User: How can a small protein grip a surface where greasy helix side chains lie beside a strand whose polar backbone needs hydrogen-bond partners? That is the problem at this site on a BON domain-containing protein from Neisseriales.

The target sequence is MNRVVNRATLLISLVAPLWLAACSSASAPQAAAAPKTAVAVDPDVALAATVKAALDADPALAPLNLKVSSKKGDIKIEGTMSDDQQMLKAGLIAQDVPGVKNVTNDMQFK

The starting minibinder is SRLLYDMYNYVREGKGMSAEERERLLEELRRRFPGISPEYFERFREMFLSPPTSRDFYRWAKEAA

Co-folded model of the target and the binder:
């Protein structure tokens, strides 16, 4: 079942006359939050952010506010947990992120 | 339960150990968790004695659940 995400394209493209031209500008809600260009983003920083976003997208893990760091593709996850299934889920999610070589899970029981 | 957490930590500690030392860790695990299903323990043992990576642990744990 494809949502109407595709339908949204129809609606959006039709609004071109108004602010779309000007507001294509508005289109930058994503990283507009301030991409200092680029200062050559350290690939470890980018990978850690990607893993962090994936963990935060999981409703069971998001409340844990896990910390993620990366060194040459070796991911480390830190935080507290109340159930070792949370550790398992975090490791599974992190290792599936492209570019992750290894996952070291340093989550601790509270 | 702490079983998966302790199993994961044994996988980390067992890196670089001899097979003898890993057997000792398995015996310790069994003593600490005497209610563990024999089938579940044997599956862990098979993976643990072919010294695993963390990636192997997560995949194993998903399948064993």
């Amino acid at each position: 079942m494809n949502r109407v995400v595709n339908r949204a394209t129809l609606l959006i493209s039709l609004v071109a006359p108004l602010w779309l031209a000007a507001c294509s500008s508005a289109s930058a809600p994503q990283a507009a939050a301030a991409p200092k260009t680029a200062v050559a983003v350290d690939p470890d920083v980018a990978l850690a952010a990607t893993v962090k976003a994936a963990l935060d997208a999981d409703p069971a893990l998001a409340p844990l506010n896990l910390k993620v760091s990366s060194k040459k593709g070796d991911i480390k996850i830190e935080g507290t947990m109340s159930d070792d299934q949370q550790m398992l889920k975090a490791g599974l999610i992190a290792q599936d992120v492209p570019g992750v070589k290894n996952v070291t899970n340093d989550m601790q029981f509270k | 339960s702490r079983l998966l957490y302790d199993m994961y930590n044994y996988v980390r500690e067992g890196k670089g150990m001899s097979a003898e030392e890993r057997e000792r860790l398995l015996e310790e695990l069994r003593r600490r968790f005497p209610g563990i299903s024999p089938e579940y323990f044997e599956r862990f043992r098979e993976m643990f004695l072919s010294p695993p990576t963390s990636r192997d642990f997560y995949r194993w744990a998903k399948e064993a659940a």

Expert: A binder has to cover the nonpolar patch while making up for the water it strips from polar groups. Every structure and binding effect here comes from computed prediction, not measurement. Each round compares a binder mutation with the parent sequence, the best design so far.

User: Would the Y58→D variant be preferred over the parent sequence for engaging the target?

Expert: No, the parent is predicted to bind far better. Y58, on binder helix 4, lies against target G91, L92, Q95 and V103. With aspartate, no reliable binding pose emerges, plausibly because a short, charged group suits this largely nonpolar patch poorly.

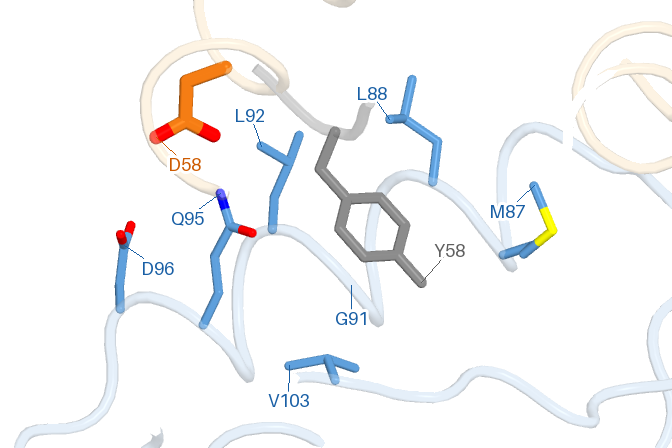
Y58→D overlaid on the parent's pose, with the old side chain gray, the new one orange and target residues, including G91, L92 and V103, blue. The close-ups each come from a single predicted structure, whose polar contacts are dashed; the text follows the consensus of the predictions, so the two can differ.

User: Is Y58→V harmful or helpful to the complex?

Expert: Very harmful, by prediction, and the binder's placement becomes uncertain. Valine is nonpolar, but probably too short to fill the space over target G91, which has no side chain.

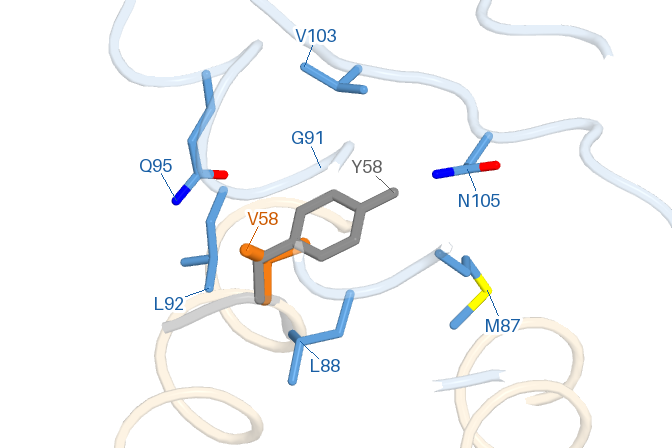
Y58→V overlaid on the parent's pose, near target G91, L92 and V103.

User: Does K62→R improve binding, or is it a liability?

Expert: Neither; it is predicted to be neutral. On helix 4, arginine keeps lysine's contact with target L92 and adds a salt bridge to target D96, while binder Y58 gains a hydrogen bond to target N105. The cost of shedding water may offset these additions. Lysine stays.

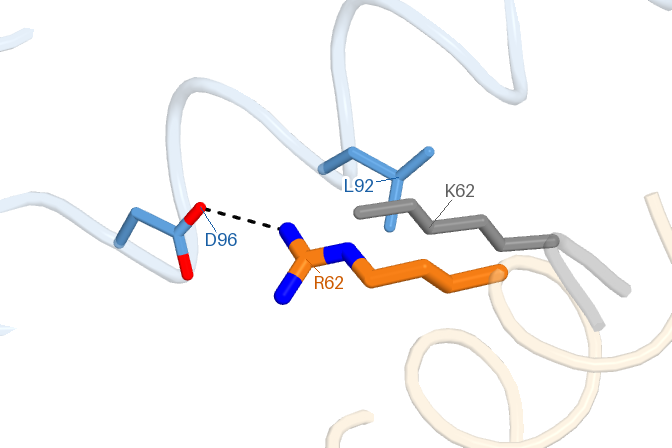
K62→R beside target L92 and D96.

User: Does Y58→M reduce the binder's affinity?

Expert: Yes, predicted affinity falls sharply, and no dependable complex is found. Methionine is long and nonpolar, so hydrophobicity alone seems insufficient. The site may need tyrosine's flat ring, its hydroxyl, or both.

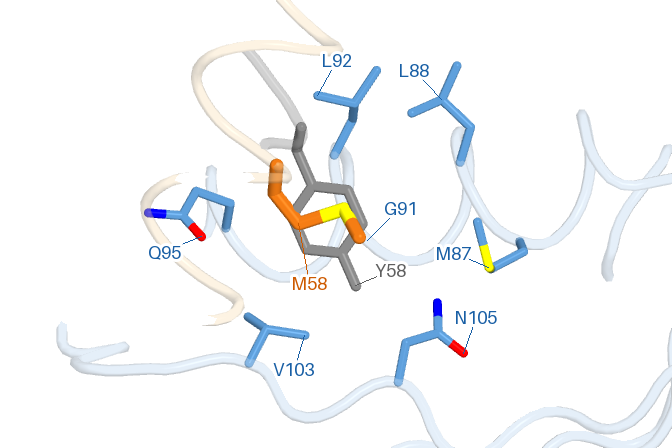
Y58→M near target G91, L92, Q95 and V103.

User: Would Y5→F be preferred over the parent sequence?

Expert: No; neither is predicted to bind better. Y5, on binder helix 1, touches target M81 and F109 and hydrogen-bonds to Q108. Phenylalanine keeps only the nonpolar contacts, suggesting that the hydroxyl contributes little.

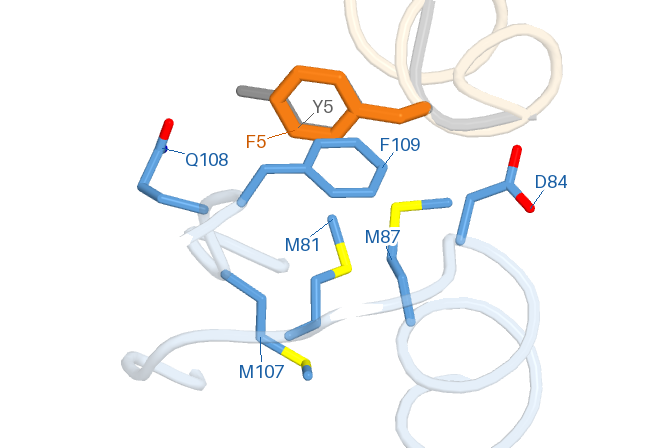
Y5→F near target M81, Q108 and F109.

User: Is R12→K harmful or helpful to the complex?

Expert: Neither; the modelled effect is roughly neutral. From helix 1, both side chains hydrogen-bond to the backbone of target N105 and form a salt bridge with D106. Either positive group apparently serves.

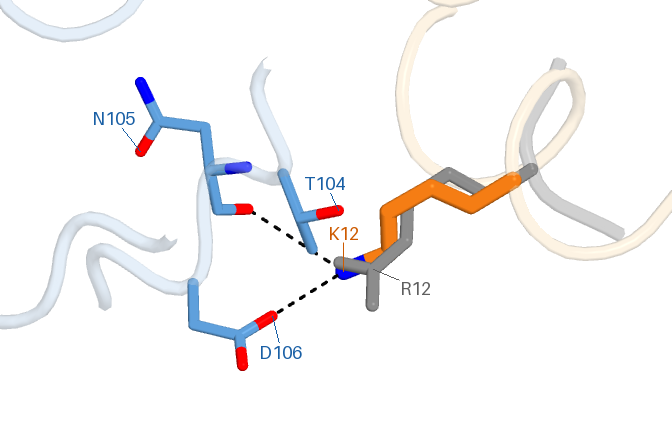
R12→K beside target N105 and D106.

User: Does Y5→K improve binding, or is it a liability?

Expert: Neither; computed binding is about the same. Lysine still touches target M81 and F109, adds M87, and trades the Q108 hydrogen bond for one to the M107 backbone. Its hydrocarbon stem probably stands in for the ring.

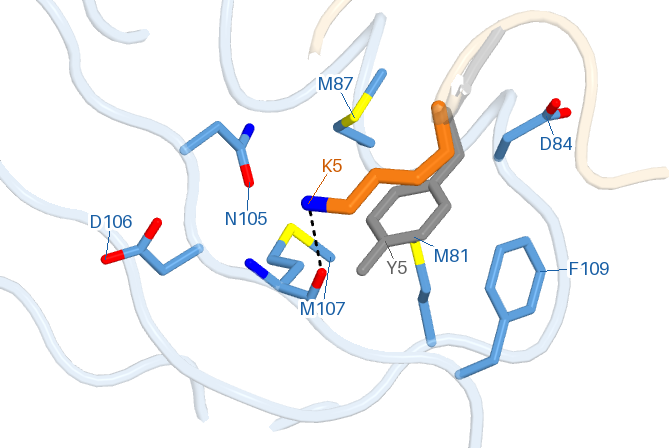
Y5→K among target M81, M87, M107 and F109.

User: Does Y58→E reduce affinity for the target?

Expert: Yes, expected affinity drops steeply, leaving no trustworthy pose. Glutamate reaches farther than aspartate, but likely poses the same problem of a charge where the ring covers nonpolar surface.

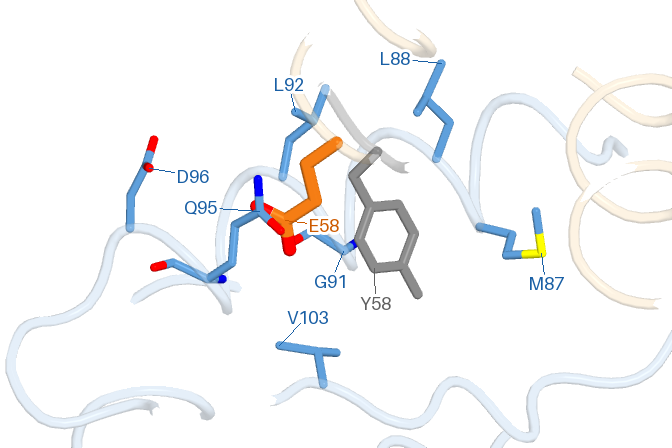
Y58→E overlaid on the parent's pose, near target L92, Q95 and V103.

User: Would the Y5→P variant be preferred for engaging the target?

Expert: No, the parent is predicted to bind better. Proline touches target M81, D84, M87 and F109, and binder Y58 gains a hydrogen bond to target N105. However, the bond to target Q108 goes, and the backbones of binder L3 and L4 lose theirs to target D84. Since phenylalanine manages without the Q108 bond, the likelier cause is that proline, rigid and lacking an amide hydrogen, disturbs how the start of helix 1 meets D84.

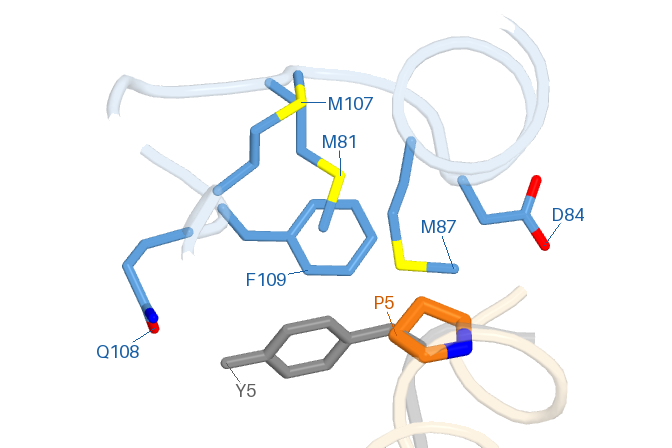
Y5→P near target M81, D84, M87 and F109.

User: Is L4→V harmful or helpful?

Expert: Neither, according to the prediction. This helix 1 residue still rests against target D84 and keeps its backbone hydrogen bond there, which either side chain allows. Binder Y8 gains a hydrogen bond to the target V103 backbone, without evident benefit.

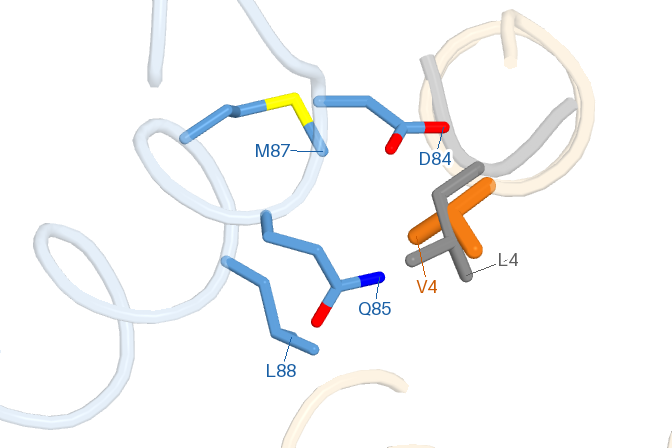
L4→V near target D84, Q85, M87 and L88.

User: Does R2→F improve binding, or is it a liability?

Expert: Neither; it is modelled as neutral. In the binder's opening loop, both residues lean on target F109. A ring apparently offers no more there than arginine does, and the starting design remains the parent sequence.

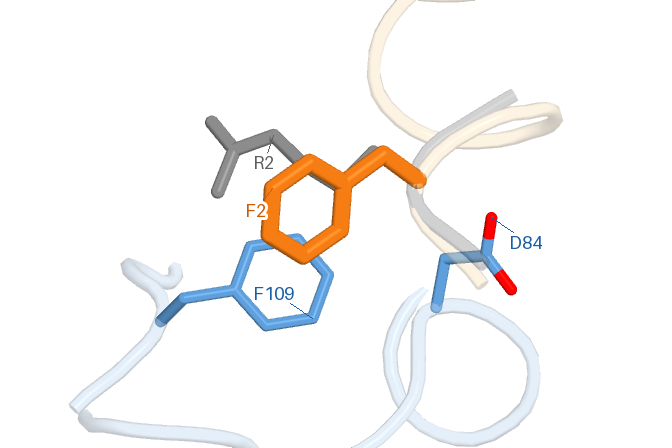
R2→F beside target D84 and F109.

User: Does S54→N reduce the binder's affinity?

Expert: No, predicted affinity increases. Serine, on helix 4, hydrogen-bonds to the backbone of target V103. Asparagine keeps that bond and adds one to target N102, while binder Y58 also bonds to the V103 backbone. The longer amide seems to match the polar strand more fully. N54 joins the parent sequence.

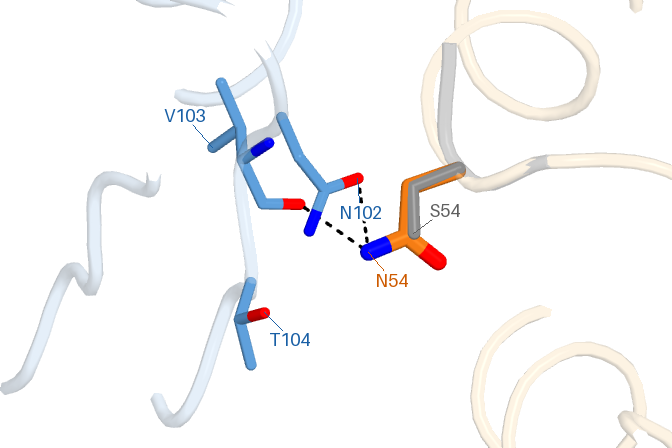
S54→N beside target N102, V103 and T104.

User: With N54 present, would K62→R be preferred over the parent sequence?

Expert: No, the parent is expected to bind better. Arginine still touches target L92, but now makes no salt bridge to D96, and binder Y58 loses its bond to the target V103 backbone. The earlier parent lacks that bond, which may explain why the same mutation is neutral there.

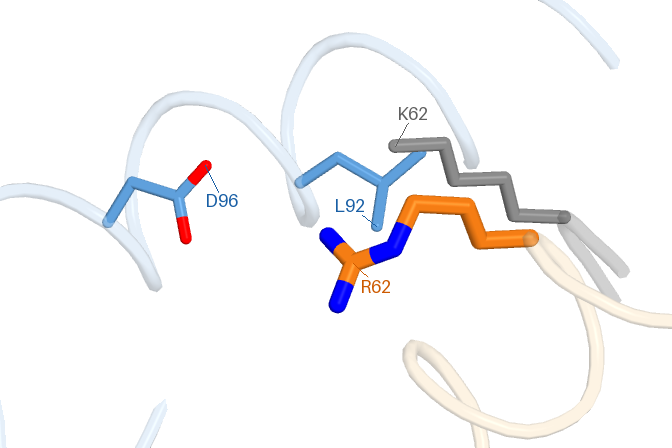
K62→R with target L92 and D96.

User: Is A61→L harmful or helpful to the complex?

Expert: Harmful, as modelled. Both residues contact target L88 from helix 4, but with leucine, binder Y58 loses contact with L88 and its hydrogen bond to the target V103 backbone. The extra bulk may nudge the tyrosine aside. Alanine stays.

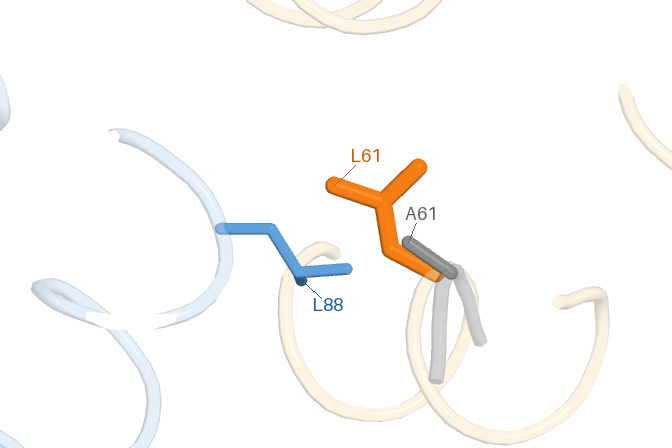
A61→L beside target L88.

User: Does A65→Q improve binding, or is it a liability?

Expert: It greatly improves predicted binding. Alanine, in the binder's C-terminal tail, has no lasting contact with the target. Glutamine hydrogen-bonds to target Q85 and lies against L88, so its length and polar tip probably extend the interface along the target helix. Q65 is carried forward.

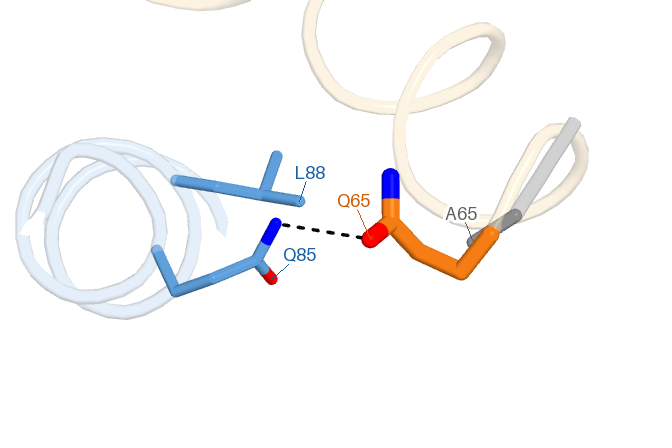
A65→Q beside target Q85 and L88.

User: Does E46→R reduce affinity for the target?

Expert: No, computed affinity seems steady. Neither residue at this helix 3 position consistently reaches the target, which probably explains why reversing the charge matters little. Glutamate stays.

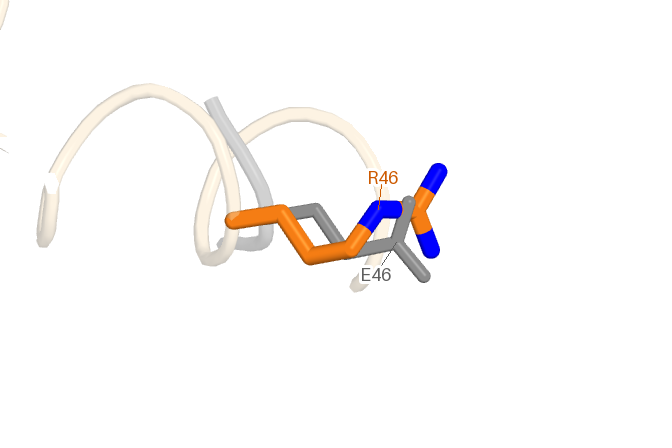
E46→R, with no target residue near enough to draw.

User: Which design is best overall?

Expert: The one carrying S54→N and A65→Q, which has a confidently modelled interface and is predicted to bind far better than the start.

Its sequence is SRLLYDMYNYVREGKGMSAEERERLLEELRRRFPGISPEYFERFREMFLSPPTNRDFYRWAKEAQ

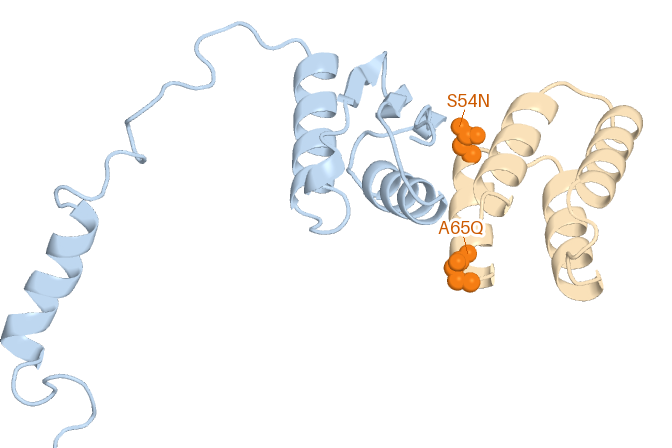
The whole final complex, with the target pale blue, the binder pale orange and the changed side chains as orange spheres.

User: What does this target want from a binder?

Expert: On helix 4, the predictions favor tyrosine at 58 over target G91, L92, Q95 and V103, though other aromatics are untested. Around it they favor asparagine at 54 for target N102 and V103, a small residue at 61, and lysine at 62. Just beyond, they favor glutamine at 65, reaching target Q85 and L88.

On helix 1, they favor a backbone at 3 and 4 that can hydrogen-bond to target D84. Arginine and lysine serve alike at 12, facing target D106, while positions 2, 4 and 5 tolerate some variety. Binder Y8 contacts target M87 and N105, but no mutation tests its importance.

The predictions argue against acidic or aliphatic replacements at 58, proline at 5, leucine's bulk at 61, and arginine at 62 alongside N54.